The binder, a nanobody, covers a largely helical surface formed by the two ends of the target chain, where hydrophobic side chains lie among charged ones. The target is a restriction endonuclease from the Terrabacteria group.

Target sequence: MSGEEFEEFIAKIFCKMGYIANVTQYSHDFGVDIIAEKDGRKIGIQAKCYANPVSNSAIQEIVAGIKYYDCQKGLVITNNIFTKAAIELAQANSIQLWDRKKLEEKISETFS

Starting nanobody: EVQLVESGGGLVQAGGSLRLSCVASGITSLSPAMAWYRQPPGNERDWVATIFRDLTFYADSVKGRFTVSRDNAKNTLYLQMNSLEPEDTATYYCWDINRDIWGQGTLVTVSS

Folding the sequences together gives this model.
């Protein structure tokens, strides 16, 4: 599965949650793949479809990306898990994380 | 006109297995995103599983027992249900998420 296909799937989830969600024109550019907006607030989202755990480098990328896109929140989503270092860095930078289990919970809540 | 038709339901004893099929008619390919839901008697429709291309997601209640799969050549979505329990009794529906089309459902009854 390509990263672009995964990004579209995540954007569709956010649209069903009531967001206006758009994949950024230059995926992987500036560390944000999707911008989701609701009630004037923007979430910068990075969607990682990896065979391996997502490392702290993804967190470094989104911290920069939310500044560039003037987002109020940053979120990294994966079909896998996060490394311990990624979790620690996300906590230190107030970046929200959705691992596979969390994503499954959101699918359940969104499509019922 | 695209229609989804579920089949494979029936009466089965606890511990048994069933395989549900969902066939798309109207000569289209299955959407990348397809799902199974179930509605127990007298209850709301609950999420069971979602397949997005080769990625699969499952409700906690069915993990390890149910497997969603697809055969694109036959335009068919499958749900393999193993180790069935009475609480799995429900009408099972397939859903084409991208097209927002539901099947009419197939009844699964699991007796103790």
């Amino acid at each position: 599965m390509s990263g672009e296909e995964f990004e579209e799937f995540i954007a569709k989830i956010f649209c069903k949650m009531g967001y206006i969600a758009n994949v950024t024109q230059y995926s992987h550019d500036f560390g944000v793949d999707i911008i989701a907006e609701k009630d004037g607030r923007k979430i910068g989202i990075q969607a990682k479809c990896y065979a391996n755990p997502v490392s702290n480098s993804a967190i470094q990328e989104i911290v920069a990306g939310i500044k560039y896109y003037d987002c109020q929140k940053g979120l990294v989503i994966t079909n896998n898990i996060f490394t311990k270092a990624a979790i620690e860095l996300a906590q230190a930078n107030s970046i929200q994380l959705w691992d596979r289990k969390k994503l499954e919970e959101k699918i359940s809540e969104t499509f019922s | 006109e695209v229609q989804l038709v579920e089949s494979g339901g029936g009466l089965v004893q606890a511990g048994g297995s069933l395989r549900l099929s969902c066939v798309a008619s109207g000569i289209t390919s299955l959407s990348p995103a397809m799902a199974w839901y179930r509605q127990p008697p007298g209850n709301e429709r609950d999420w069971v599983a979602t397949i997005f291309r080769d990625l699969t997601f499952y409700a906690d209640s069915v993990k390890g027992r149910f497997t969603v799969s697809r055969d694109n050549a036959k335009n068919t979505l499958y749900l393999q249900m193993n180790s069935l329990e009475p609480e799995d009794t429900a009408t099972y529906y397939c859903w084409d998420i991208n097209r927002d089309i539901w099947g009419q459902g197939t009844l699964v009854t699991v007796s103790s």

Every structure and outcome here is a computational prediction of the interface, not a measurement. Mutations are always in the binder, and numbering runs sequentially along each chain rather than following an antibody scheme.

## Mutant 1

In CDR2, R53 touches target M1 and forms a salt bridge with E5, while L55 rests on target M1, F6 and N79. Consider R53E with L55Y. Does the pair raise, lower or preserve predicted binding?

Result: Lowers it. No reliable pose emerges, though the new glutamate may repel target E5.

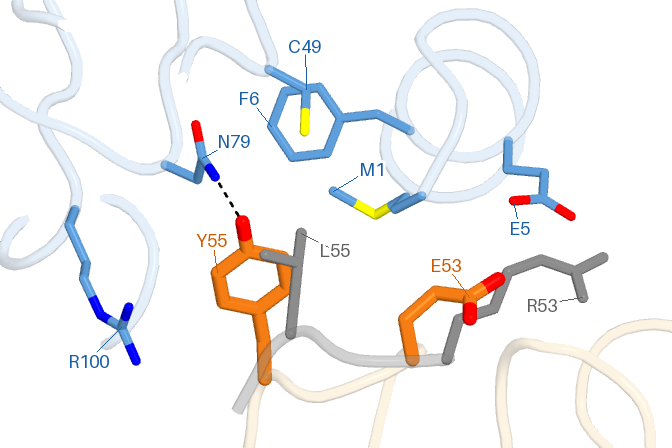
R53E and L55Y near target M1, E5, F6 and N79, with old side chains gray, new ones orange and target residues blue. Dashes in these pictures mark polar contacts in a single prediction; the text follows the consensus of the predictions, so the two can differ.

## Mutant 2

Binder F52 contacts target M1, E5, F6 and F9, while I97 in CDR3 grazes target K12. Is the F52L, I97M mutant predicted to bind more tightly or loosely than the start?

Result: Far more tightly, and both mutations are carried forward. L52 keeps all but the E5 contact, and M97 reaches target F9 and F111. Flexible methionine plausibly fits against these rings, though either mutation could drive the gain.

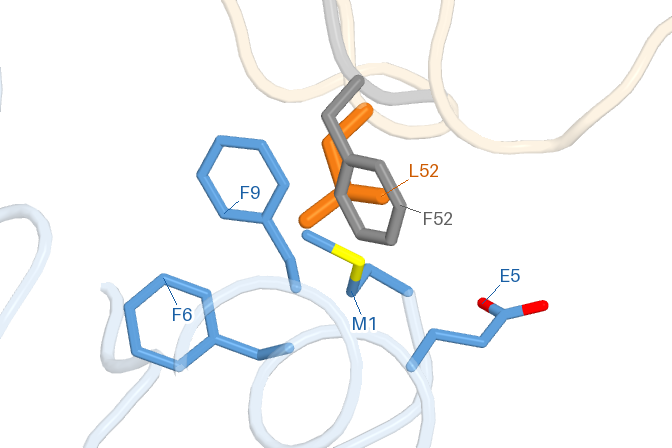
F52L beside target M1, E5, F6 and F9.

## Mutant 3

Binder L52 and L55 both touch target M1 and F6. Are L52F and L55G tolerated without loss of predicted affinity?

Result: No, much is lost, and the pose is uncertain. Glycine removes a hydrophobic side chain and may loosen CDR2.

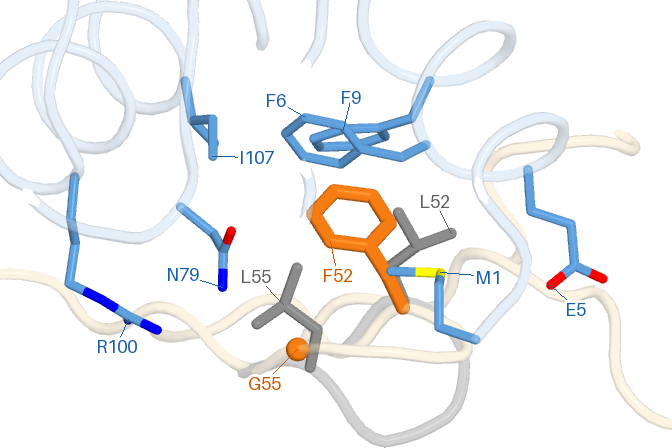
L52F and L55G, laid onto the earlier pose, near target M1, F6, F9 and N79.

## Mutant 4

Binder T50 lies against target F9, and W95 against target F111. Are T50I and W95Y likely to reinforce the interaction?

Result: No, it is predicted to stay about the same, and neither is kept. I50 adds target F111 while Y95 has no lasting contact, so gain and loss may cancel.

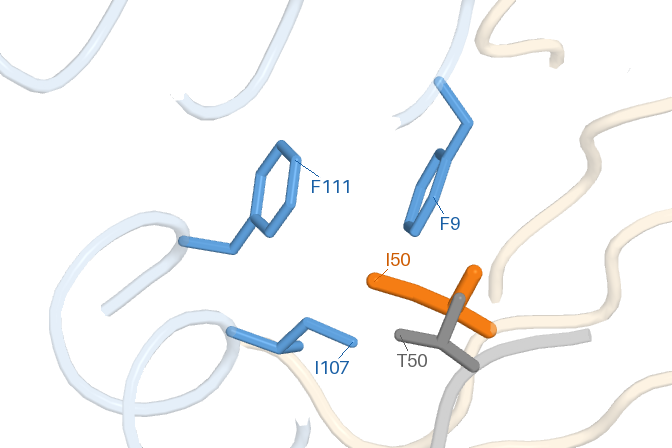
T50I beside target F9, I107 and F111.

## Mutant 5

Binder L55 covers target M1, F6 and N79, and M97 covers target F9 and F111. Would you expect L55G with M97I to push affinity up or down?

Result: Far down, in the prediction. There is no dependable pose, but both changes plausibly give up hydrophobic packing.

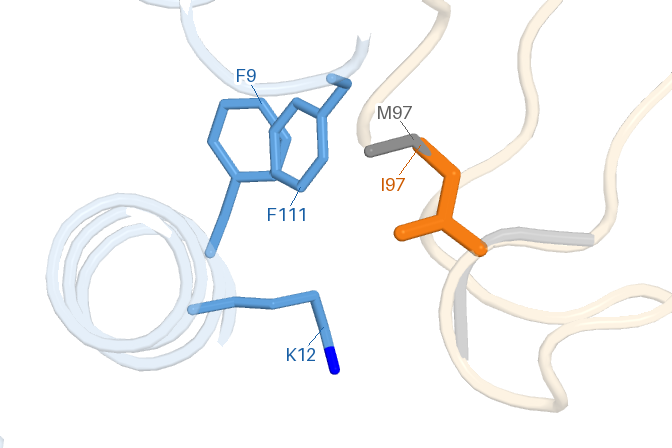
M97I, laid onto the earlier pose, near target F9, K12 and F111.

## Mutant 6

Binder L52 sits on target M1, F6 and F9, and R53 pairs with target E5. Is L52F with R53P an upgrade?

Result: No, a large predicted downgrade, with no settled pose. Proline cannot form the salt bridge and may distort the loop.

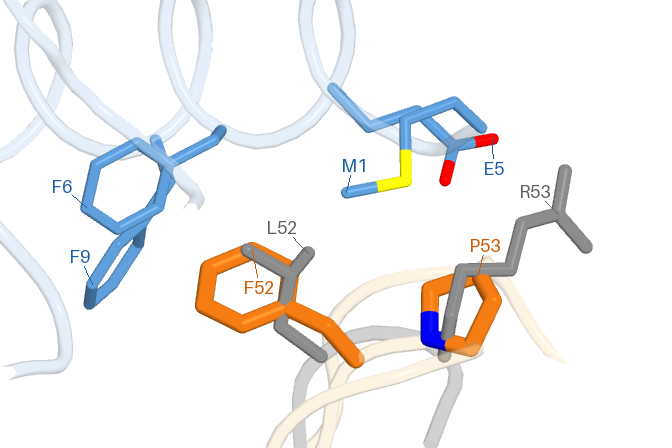
L52F and R53P near target M1, E5, F6 and F9.

## Mutant 7

Binder R53 pairs with target E5, and F57 lies along target L103, E104 and I107. Do R53N and F57Y raise, lower or preserve modelled binding?

Result: They lower it sharply. Y57 touches the same residues, while N53 trades the salt bridge for a hydrogen bond. The lost charge or the added hydroxyl could be responsible.

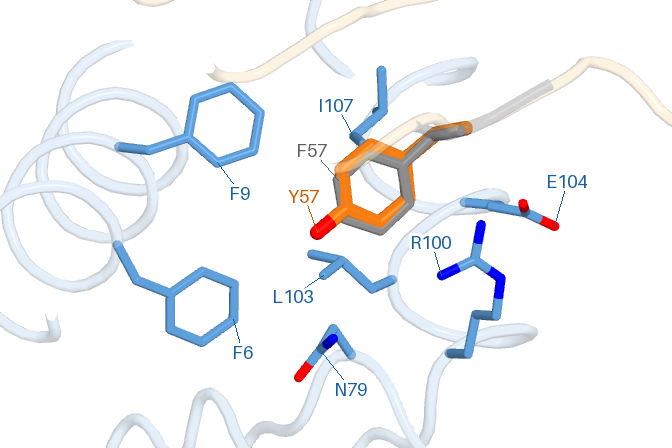
F57Y beside target L103, E104 and I107.

## Mutant 8

Binder R53 contacts target M1 and E5, and the T56 backbone hydrogen-bonds to target R100. Relative to the best design so far, is the R53Y, T56Y mutant modelled as tighter or looser?

Result: Much looser, and it cannot be placed reliably. Two bulky rings may crowd CDR2, besides removing the charge facing target E5.

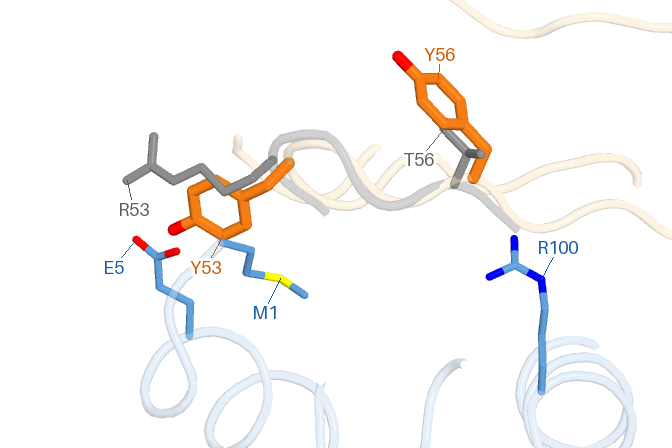
R53Y and T56Y near target M1, E5 and R100.

## Mutant 9

Binder L52 meets target M1, F6 and F9, and the Y58 backbone hydrogen-bonds to target E104. Are L52F and Y58Q tolerated?

Result: No, predicted affinity falls steeply. F52 exchanges target M1 for E5, Q58 makes no stable contact, and binder L55 leaves target M1 and F6. The larger ring may displace its neighbour.

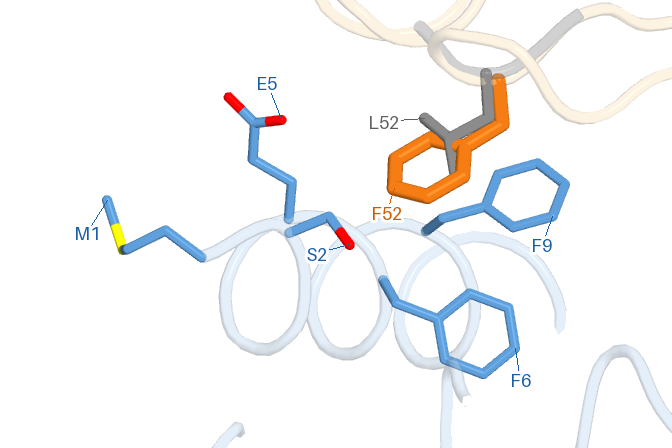
L52F beside target M1, E5, F6 and F9.

## Mutant 10

Binder D54 only brushes target M1, while F57 contacts target L103, E104 and I107. Are D54N and F57V likely to reinforce the interaction?

Result: No, they are predicted to undermine it. The pose shifts, with V57 on target E104, I107 and S108 and the N54 backbone bonded to target R100. CDR1 gains contacts, but framework Y37 loses target F111, which may contribute to the drop.

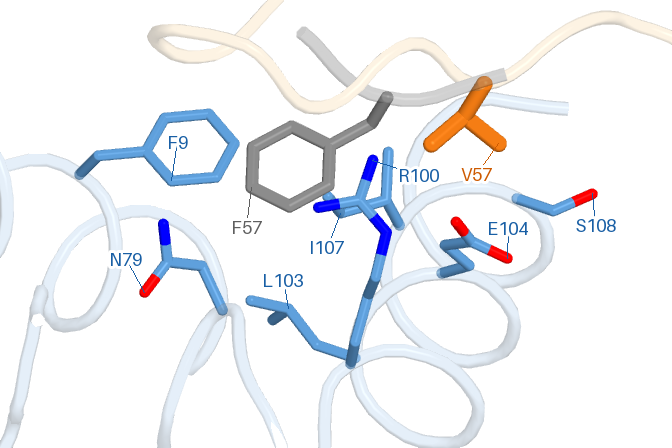
F57V among target L103, E104, I107 and S108.

## Mutant 11

P32 in CDR1 hardly reaches target E5, and F57 still rests on target L103, E104 and I107. Do P32A and F57V push computed affinity up or down?

Result: Up, and both are kept. The pose shifts, again moving V57 onto target E104, I107 and S108 and binder Y37 off F111. A32 contacts target M1 and E5, and its backbone hydrogen-bonds to E5. Alanine has the amide hydrogen that proline lacks, which may make the shift worthwhile.

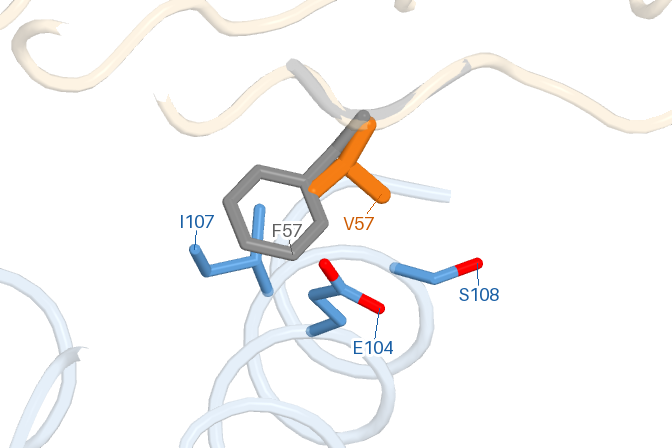
F57V near target E104, I107 and S108, with the old binder laid onto the new pose.

## Mutant 12

Binder V57 now touches target E104, I107 and S108, and N98 in CDR3 hydrogen-bonds to target E8 and the E5 backbone. Is V57Y with N98L an upgrade?

Result: No, a major predicted downgrade, without a trustworthy pose. Tyrosine may be too large for the space valine occupies.

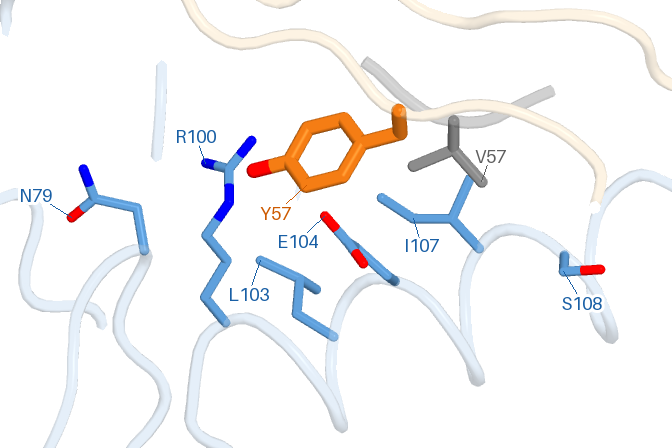
V57Y near target E104, I107 and S108.

## Mutant 13

In the shifted pose, binder R53 touches only target M1, while N98 bonds to target E5 and E8. Consider R53G with N98L. Does predicted binding rise, fall or hold?

Result: It rises, making this the best design so far. G53 skims target M1, and L98 spreads across target E5, E8, F9 and K12. Leucine probably suits the ring and the carbon stretches of those charged side chains, and R53 has no salt bridge left to lose.

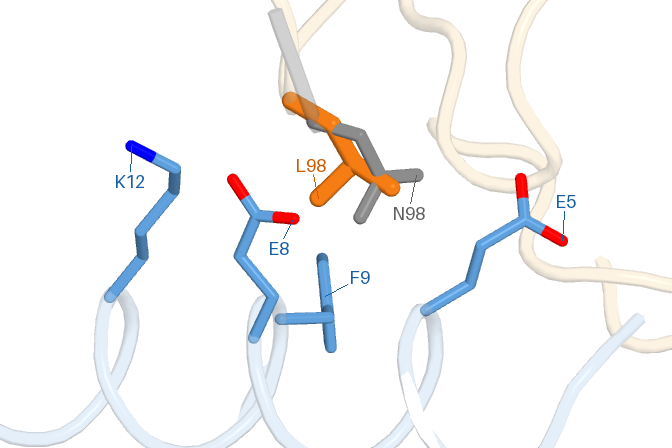
N98L beside target E5, E8, F9 and K12.

## Mutant 14

Binder T50 and V57 both touch target I107, with V57 also on E104 and S108. Is the T50L, V57W mutant expected to be tighter or looser than the best design so far?

Result: Far looser. L50 moves to target F9 and F111, and W57 bonds to the target E104 backbone but leaves S108. Binder W47 and D54 also lose contacts, suggesting that the bulk disturbs the surrounding fit.

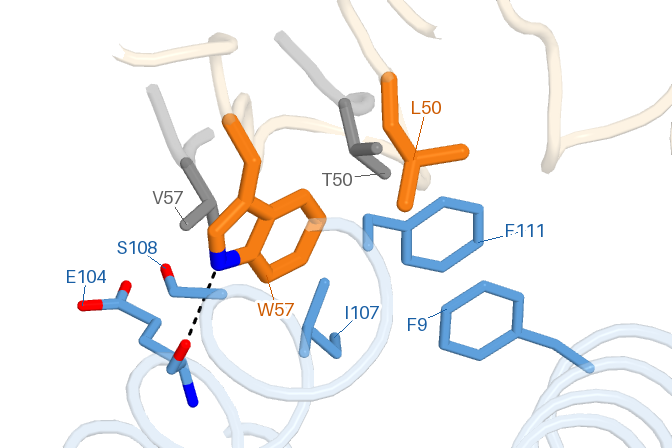
T50L and V57W near target F9, E104, I107 and F111.

## Mutant 15

The binder's A32 backbone bonds to target E5, and L98 spans target E5, E8, F9 and K12. Are A32V and L98K tolerated?

Result: No, predicted affinity drops. V32 keeps its packing but loses the hydrogen bond. K98 forms a salt bridge with target E8, apparently too little to replace that bond and leucine's packing.

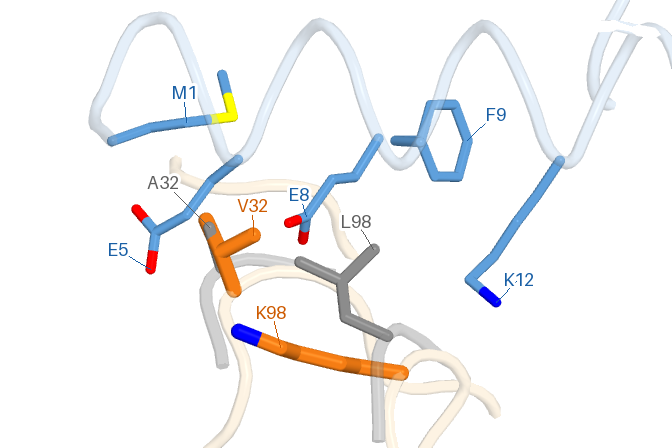
A32V and L98K near target M1, E5, E8 and F9.

## Mutant 16

Binder D54 now holds target R100 by a salt bridge and a backbone hydrogen bond, and V57 meets target E104, I107 and S108. Are D54G and V57L likely to reinforce the interaction?

Result: No, they are predicted to weaken it greatly. G54 releases target R100, and L57 misses target S108. Losing the charge pair is a plausible cause, although leucine may also fit poorly.

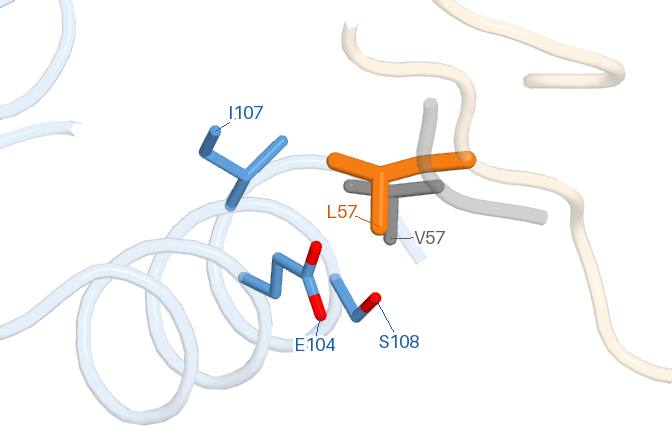
V57L beside target E104, I107 and S108.

## Mutant 17

Binder L55 now lies on target R100, L103 and E104, and L98 on target E5, E8, F9 and K12. Which way would you expect L55E with L98R to push affinity?

Result: Steeply down in the model, with the pose unresolved. Charges may suit these packing sites poorly, with possible repulsion from target E104 and K12.

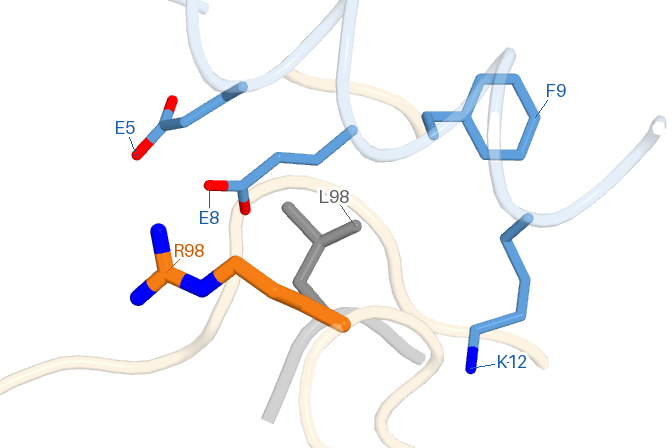
L98R near target E5, E8, F9 and K12.

## Mutant 18

Binder S31 grazes target E5, and D54 pairs with target R100. Is S31M with D54Y an upgrade?

Result: No, a predicted downgrade. M31 finds no steady partner, Y54 scarcely reaches target R100, and binder A32 loses its bond to target E5. The missing polar interactions probably matter.

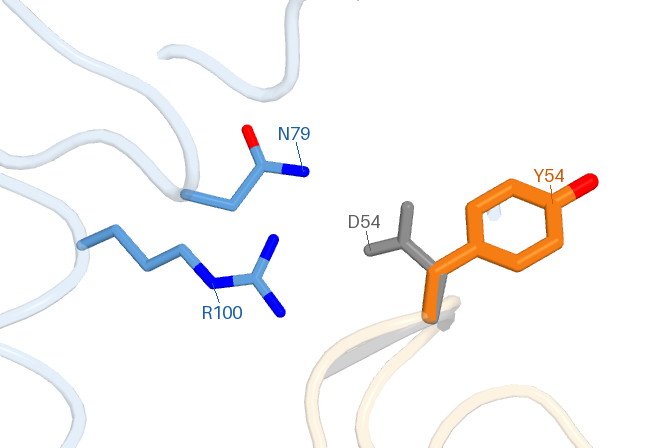
D54Y near target N79 and R100.

## Mutant 19

Binder A33 and L98 both touch target F9, with L98 also on E5, E8 and K12. Do A33G and L98S raise, lower or preserve predicted binding?

Result: They lower it. G33 loses contact and S98 just brushes target E8. The smaller residues likely leave target F9 less covered.

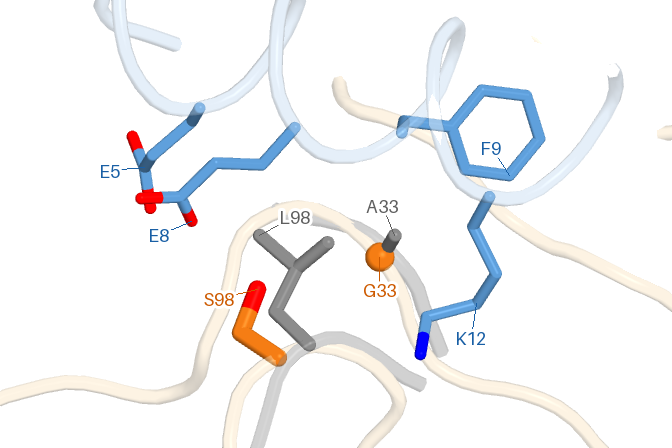
A33G and L98S near target E5, E8, F9 and K12.

## The best design

Mutant 13 is best overall. It carries P32A, F52L, R53G, F57V, I97M and N98L, and is predicted to bind far better than the start, through a confidently modelled interface.

Final sequence: EVQLVESGGGLVQAGGSLRLSCVASGITSLSAAMAWYRQPPGNERDWVATILGDLTVYADSVKGRFTVSRDNAKNTLYLQMNSLEPEDTATYYCWDMLRDIWGQGTLVTVSS

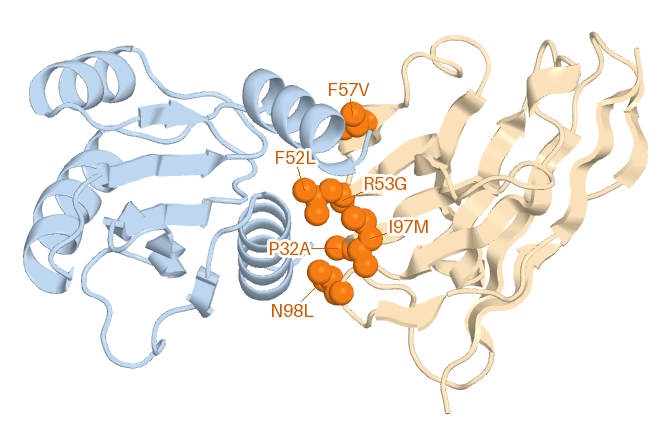
The final complex, with the target pale blue, the binder pale orange and side chains that differ from the start as orange spheres.

## What this target wants

The predictions favor hydrophobic, nonaromatic side chains around target F9, supplied by binder A33, L52, M97 and L98. Along the target's C-terminal helix, they favor L55, a compact V57 and T50, with framework W47 covering target S108, F111 and S112. Two polar anchors complete the interface: the A32 backbone bonds to target E5, and the acidic D54 pairs with target R100.

Because the mutations come in pairs, preferences at single positions remain inferences. The predictions disfavor restoring phenylalanine at binder position 52, enlarging V57, removing the charge at 54, putting glycine or glutamate at 55, and replacing L98 with a charged or small polar residue.